Designing a Minibinder for a Roadblock/LC7 Domain

The surface in question combines a helical face with neighbouring strands and a loop. It belongs to a Roadblock/LC7 domain-containing protein from Nocardioidaceae, and the binder has 64 residues. Every structure and binding effect here is computed, and only experiments could confirm them.

Target: MTESAQPLIDSSSFAPGPVIWEDDIWVLARHDAGGALGLSLLHREPEGLGQLDDDHASQLGRIGNRIIRIIEHLPEAGTVALGRIAGERVCLTFEVTGVPEERLHDVATKLANWGGEARV

Starting binder: DEEDYDREVEEILRRRFPDEELERLLEKIREVFPNISESGAYWWVYFFVEANDFEGFLSLLEEQ

Computed backbone of the complex, before any changes:
């Protein structure tokens, strides 16, 4: 038996939209941000920021930085607006104007170079 | 390699901030994540620097 919720919690039960990248711990999914491109980085477990495992807290900082760097190196991108949705599950949000939908493949693929799987 | 990137982040931050200022920023991260690894704490500081909204994001993390 794996030690997660055996098996891993399916992202469809919590993701705010289509998943573009994921690993065993984290899910990066689209969310509706009006005219901006919106991405949510969510923990698979319903664990909030204060309950987060120390290793997972380190991962969150590392992955969050990578997401911002990848997006802001896109030729169309402005500054990424970073946010957080409070709740039972860690959710960091990244919102940026000017980035067309087709760039999601580039973002997911570049993030996957560090681990995990692109889903677009 | 992750280890190579961890080292680069530390070096960037130590060049950018005086030691006392960097330790103060790391301590703020440890207040949110008391047992975070040293490399993890450096990545959070770097994350704030790259976000270009250090005070705003730090407030979001401290929200309780």
């Amino acid at each position: 038996m794996t030690e997660s919720a055996q098996p891993l919690i399916d992202s469809s039960s919590f993701a705010p939209g289509p998943v573009i990248w994921e690993d065993d711990i984290w899910v990066l999914a689209r969310h509706d941000a009006g005219g901006a491109l919106g991405l949510s980085l969510l923990h698979r477990e319903p664990e909030g920021l204060g309950q987060l495992d120390d290793d997972h807290a380190s991962q969150l900082g590392r992955i969050g930085n990578r997401i911002i760097r990848i997006i802001e190196h896109l030729p169309e991108a402005g500054t990424v607006a970073l946010g957080r949705i409070a709740g039972e599950r860690v959710c960091l949000t990244f919102e940026v104007t000017g980035v067309p939908e087709e760039r999601l493949h580039d973002v997911a693929t570049k993030l996957a170079n560090w681990g995990g799987e692109a889903r677009v | 390699d992750e280890e190579d990137y961890d080292r680069e982040v530390e070096e960037i931050l130590r060049r950018r901030f005086p030691d006392e200022e960097l330790e103060r920023l790391l301590e703020k991260i440890r207040e949110v994540f008391p047992n975070i690894s040293e490399s993890g704490a450096y990545w959070w500081v770097y994350f704030f620097v790259e976000a270009n909204d250090f005070e705003g994001f730090l407030s979001l993390l401290e929200e309780q």

Each round makes replacements in the baseline, the best binder so far. The starting baseline has no reliably modelled position on the target, so its contacts are unknown.

What happens with Y5E in the binder's first helix, F33I and N35G in a loop, and W44L in its third helix?

Prediction: Computed binding stays about level, and the baseline stands. Removing these aromatic rings and loosening the loop leaves the placement just as uncertain.

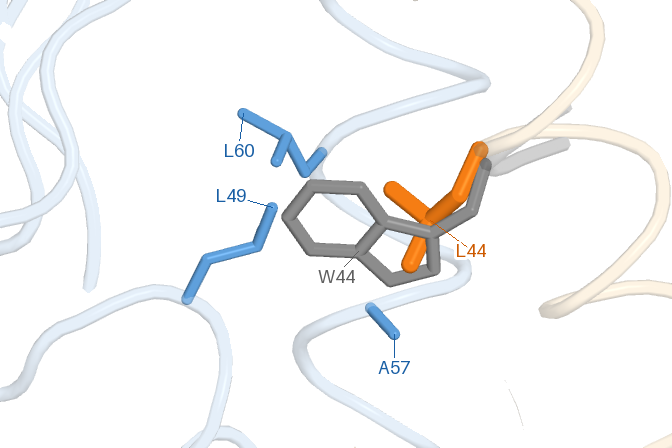
W44L is superposed near target L49, A57 and L60, with the old side chain gray, the new one orange and target residues blue. These views use one predicted model apiece and draw its polar contacts as dashes; the description keeps to bonds found in a majority of the models.

Returning to the start, what about D6L in the first helix, E50P in the third, and the loop replacements F33W and E63N?

Prediction: This variant is expected to be a weaker binder and is dropped. Proline may disrupt the helix, but without a dependable model of the complex, no single replacement can be blamed.

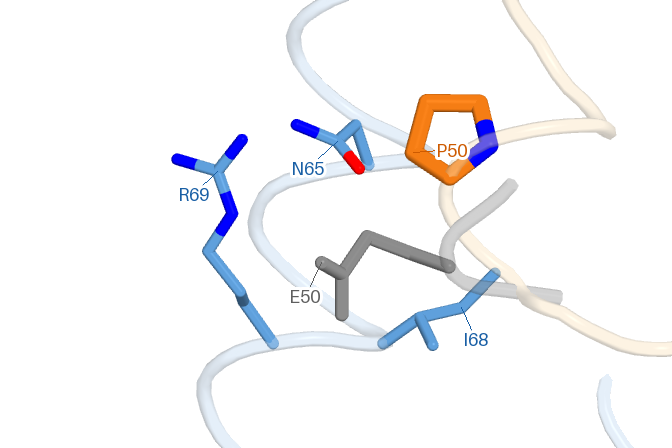
E50P is shown with target N65, I68 and R69.

Suppose the first helix takes R16K and the third takes W43N. How does the binder fare?

Prediction: Computed binding goes up, giving a new baseline with a defined position. Binder N43 lies against target G61, R62 and N65 and hydrogen-bonds to N65, while binder K16 makes no lasting contact. A smaller polar side chain probably lets the helices approach, although the two replacements are not tested separately.

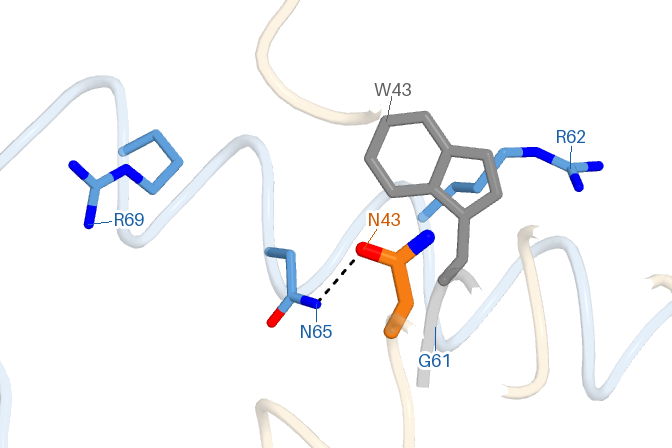
W43N is shown with target G61, R62, N65 and R69.

Binder Y5 now rests on target R66, R69 and W114, and binder N35 hydrogen-bonds to target D54. What do Y5E and N35G do here?

Prediction: Computed binding hardly moves, so neither is kept. Binder E5 forms a salt bridge with target R66, and binder G35 retains a backbone hydrogen bond to D54. Binder D6 and S39 also engage target R62. New polar contacts may roughly offset the lost packing.

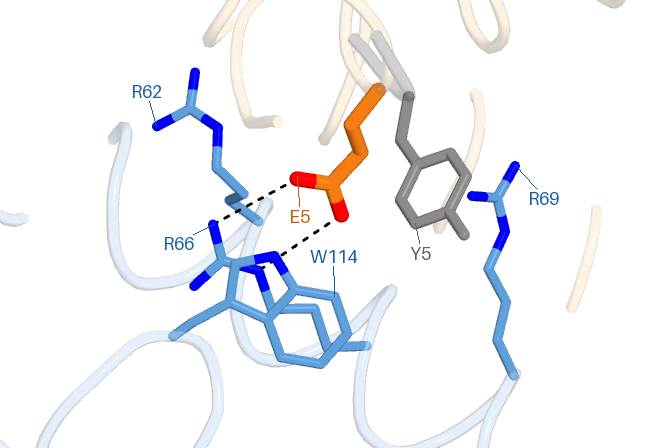
Y5E is superposed among target R62, R66, R69 and W114.

In the same loop, binder P34 grazes target D54, and binder S37 hydrogen-bonds to target S58. What follows from P34H and S37Y?

Prediction: Computed binding goes down sharply, and the pair is discarded. The placement becomes uncertain. Tyrosine may be too large for serine's spot, or the loop may need proline's rigidity.

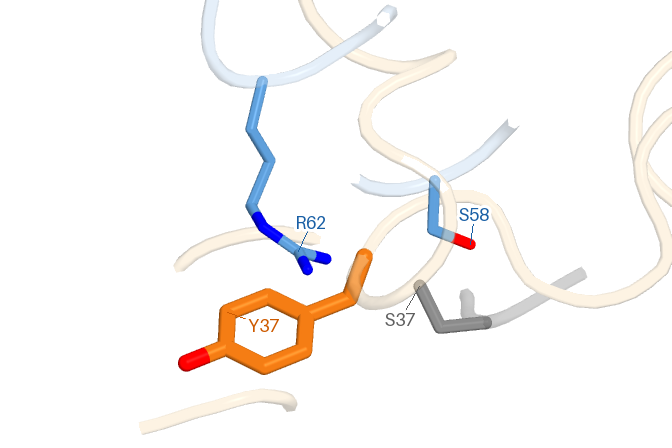
S37Y is superposed near target S58 and R62.

Binder F47, in the third helix, covers target G61, G64, I68, L82 and L92. How does F47M alone compare?

Prediction: A weaker binder is expected, so phenylalanine stays. Methionine keeps only the contact with L82. In this setting, the flexible chain seems to fill the hydrophobic patch less fully than the ring.

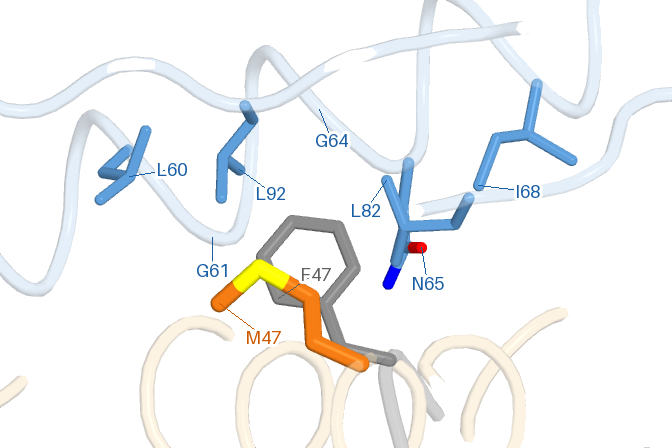
F47M is shown with target L60, G61, G64, N65, I68, L82 and L92.

What about D6M and N43Y, where binder D6 brushes target R62 and binder N43 meets target G61, R62 and N65?

Prediction: Computed binding goes down, and both are rejected. The model no longer places the binder reliably. Tyrosine, like the original tryptophan, may crowd the target helix, though losing an acid near arginine could also matter.

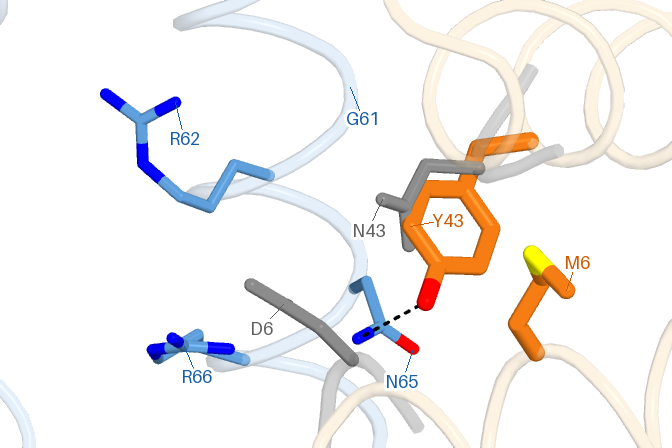
N43Y and D6M are shown with target G61, R62, N65 and R66.

What if N43S alone shortens the side chain that hydrogen-bonds to target N65?

Prediction: The result is expected to be a stronger binder and becomes the baseline. Binder S43 touches target G61 and gives up the hydrogen bond, while binder F57 reaches target R84. A compact residue plausibly eases the fit against glycine.

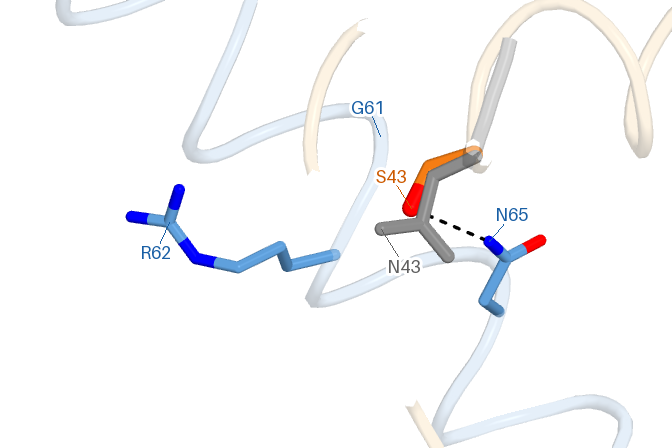
N43S is shown with target G61, R62 and N65.

Now consider Y5E, N35G, F47M and E50L together. Binder Y5 lies on the target patch around R66 and W114, N35 bonds to target D54, F47 covers target L82 and L92, and E50 sits near the similarly charged target E72. What is the net effect?

Prediction: Computed binding goes up, and all four are carried forward. Binder L50 settles against target N65, I68 and R69. Binder M47 meets target G64, L82 and L92, with a backbone hydrogen bond to N65. Binder E2 and E5 pair with target R66, and D6 with target R62, while G35 only skims target D54.

Relief of charge repulsion by E50L is an attractive explanation, since the other replacements were neutral or harmful earlier. The baseline has changed since then, however, and E50L is never isolated.

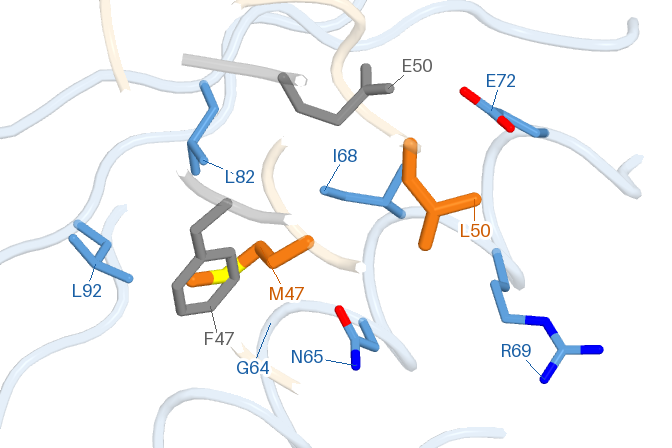
F47M and E50L are shown with target G64, N65, I68, R69, E72, L82 and L92.

How do E5Q, I36E, Y46L and Q64E fare? Binder E5 pairs with target R66, I36 touches target A57, Y46 leans on target N65 and R69, and Q64 lies loosely by target L49, G50 and R84.

Prediction: A much weaker binder is expected, and the baseline holds. No trustworthy placement remains. Neutralizing a salt-bridge partner and putting charge against alanine are both plausible costs.

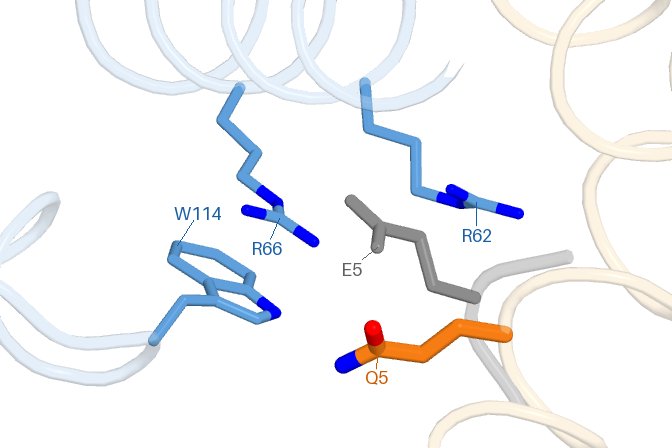
E5Q is superposed near target R62, R66 and W114.

Binder F33 touches target L49 and A57, I36 touches target A57, F48 touches target L82, and the binder's own L60 skims target L49 and R84. What comes of F33R, I36F, F48H and L60M?

Prediction: Computed binding goes down steeply, so none survives. The binder shifts, its R33 bonding to the backbone of target G50 and L52 and its F36 spreading over target D53, D54 and A57. Binder H48 moves to target L49, and M60 grazes target G50. Hydrogen bonds to target S58 and R62 vanish. The new polar groups may be poor substitutes for hydrophobic packing.

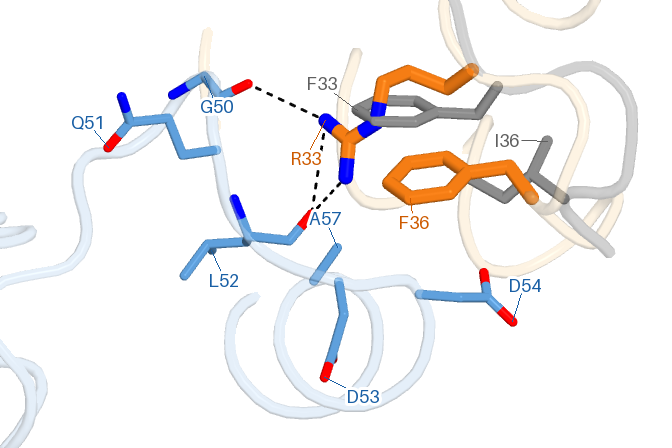
I36F and F33R are superposed beside target G50, Q51, L52, D53, D54 and A57.

Binder E5, D6 and E8 pair with target R66, R62 and R69 respectively, and binder L50 rests by target I68. What do E5D, D6E, E8L and L50Y bring?

Prediction: Computed binding goes down, and the set is abandoned. Binder D5 bridges target R66 and R69, but E6 and L8 form no salt bridges. Binder Y50 hydrogen-bonds to target E72 and, through its backbone, to L82. These gains apparently fail to repay the losses, which include binder F33's contact with target L49.

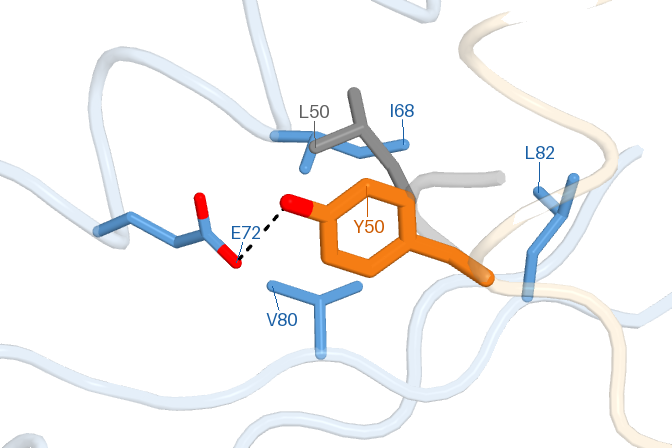
L50Y is superposed near target I68, E72, V80 and L82.

What about just E8A and F48Y, replacing the partners of target R69 and L82?

Prediction: This is expected to be a weaker binder and is set aside. Binder A8 scarcely reaches target R69, Y48 has no stable contact, and E5 loses its salt bridge to target R66. Either the missing charge or a hydroxyl beside leucine could be responsible.

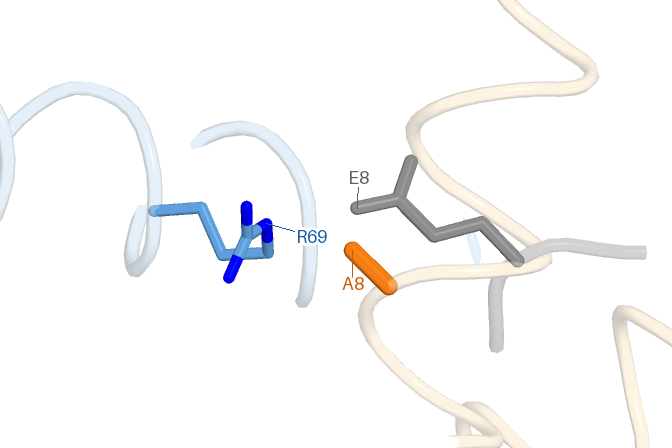
E8A is shown with target R69.

Near the binder's end, E63 forms a salt bridge with target R84. What does E63L do?

Prediction: Computed binding is essentially unchanged, and glutamate stays. Leucine lies against target L49 and R84, while binder A51 loses touch with target L82. Packing seems able to stand in for charge pairing here.

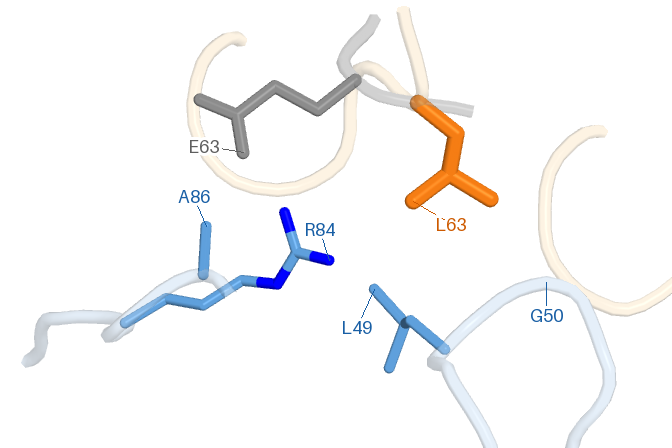
E63L is shown with target L49, G50, R84 and A86.

Take E5R, E8Y, F33Y and E63V. The binder's glutamates pair with target R66, R69 and R84, and its F33 touches target L49 and A57. Where does this lead?

Prediction: The variant is expected to be a far weaker binder and goes no further. Binder R5 rests on target W114, Y8 on target R69, and V63 on nothing consistently. Binder Y33 hydrogen-bonds to the backbone of target L49. Stripping acids and adding positive charge probably suits this arginine-rich face badly, and binder D6 loses its salt bridge too.

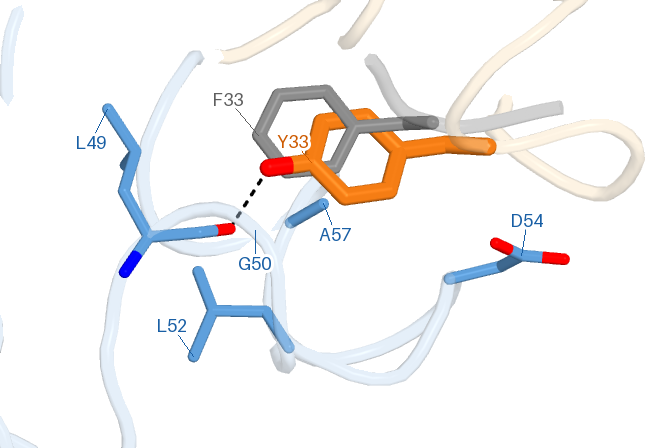
F33Y is shown with target L49, G50, L52, D54 and A57.

Binder S43 touches target G61 and R62, with a backbone bond to N65, while binder F57 in the fourth helix now has no regular partner. What happens with S43N and F57N?

Prediction: Computed binding goes up, and both enter the baseline. Binder N43 adds a side-chain hydrogen bond to target N65, and N57 meets target L82. Binder L60 now lies on target L82 and G83 and bonds through its backbone to R84. Since serine previously beat asparagine, the gain may come from the fourth helix settling closer, or from changed surroundings at position 43.

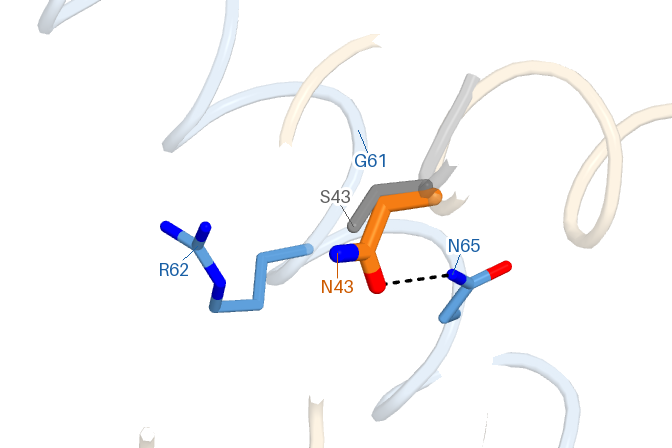
S43N is shown with target G61, R62 and N65.

In the binder's third helix, Y46 touches target N65 and R69, and V49 has no steady partner. What is the effect of Y46M and V49L?

Prediction: A stronger binder is expected, and the baseline takes both. Binder M46 and M47 rest on target N65, the binder's L49 stays out of contact, and backbone bonds to N65 disappear. The contacts do not readily explain the gain.

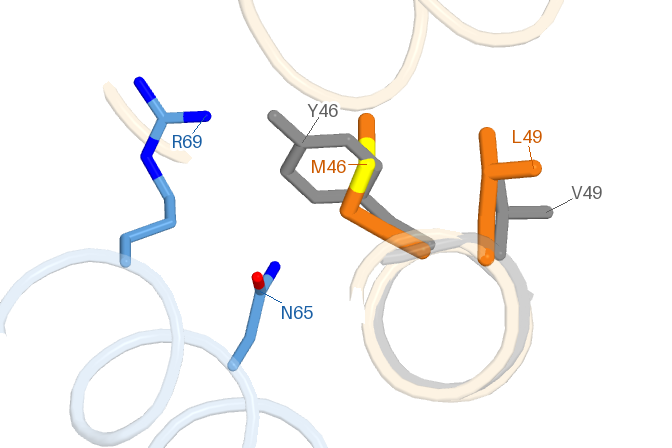
Y46M and V49L are shown with target N65 and R69.

What about E8R, M47V, L61N and E63I? Binder E8 pairs with target R69, M47 covers target G64, N65, L82 and L92, and L61 and E63 lie lightly against target R84.

Prediction: Computed binding goes down markedly, and the baseline remains. Binder R8 and N61 lack lasting contacts, V47 falls short of target L92, and I63 touches target L49. Binder N57 and L60 leave target L82. Charge reversal and a less filled hydrophobic patch are likely contributors.

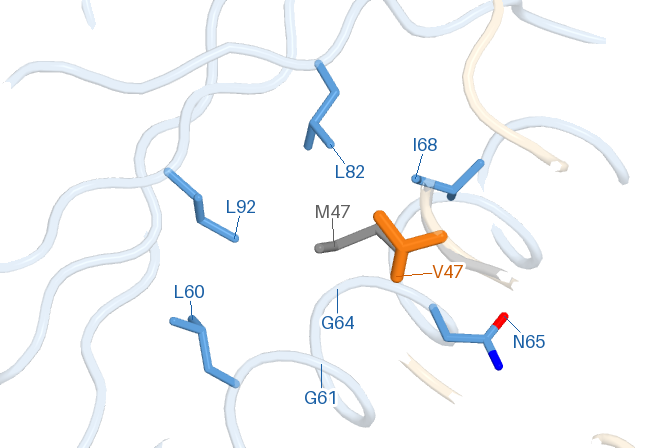
M47V is shown with target L60, G61, G64, N65, I68, L82 and L92.

The best design overall carries Y5E, R16K, N35G, W43N, Y46M, F47M, V49L, E50L and F57N. It is expected to be a much stronger binder than the start, with a confidently modelled interface.

Final binder: DEEDEDREVEEILRRKFPDEELERLLEKIREVFPGISESGAYNWVMMFLLANDFEGNLSLLEEQ

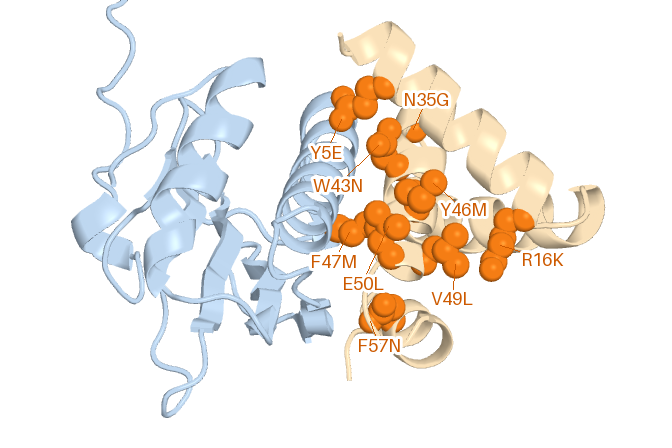
The final complex shows the target in pale blue, the binder in pale orange and side chains changed from the start as orange spheres.

What, then, does this target want? The predictions favor acids at binder positions 2, 5, 6 and 8, facing target R62, R66 and R69. They favor a small polar residue, serine or asparagine, at binder 43, with binder S37 and S39 hydrogen-bonding to target S58 and R62.

The modelled hydrophobic contacts come from binder F33 and I36 near target A57, W44 against target L60 and G61, M46 on target N65, and L50 by target I68. Binder 47 suits a side chain long enough to reach target L92, with phenylalanine or methionine depending on its neighbours. Binder F48, N57 and L60 gather around target L82, and the backbone of binder N52 bonds to target V80.

The predictions argue against aromatic bulk at binder 37 or 43, positive charge facing the arginines, charged residues at binder 33 or 36, and probably an acid at binder 50. Those warnings come from combined replacements, so each remains an inference.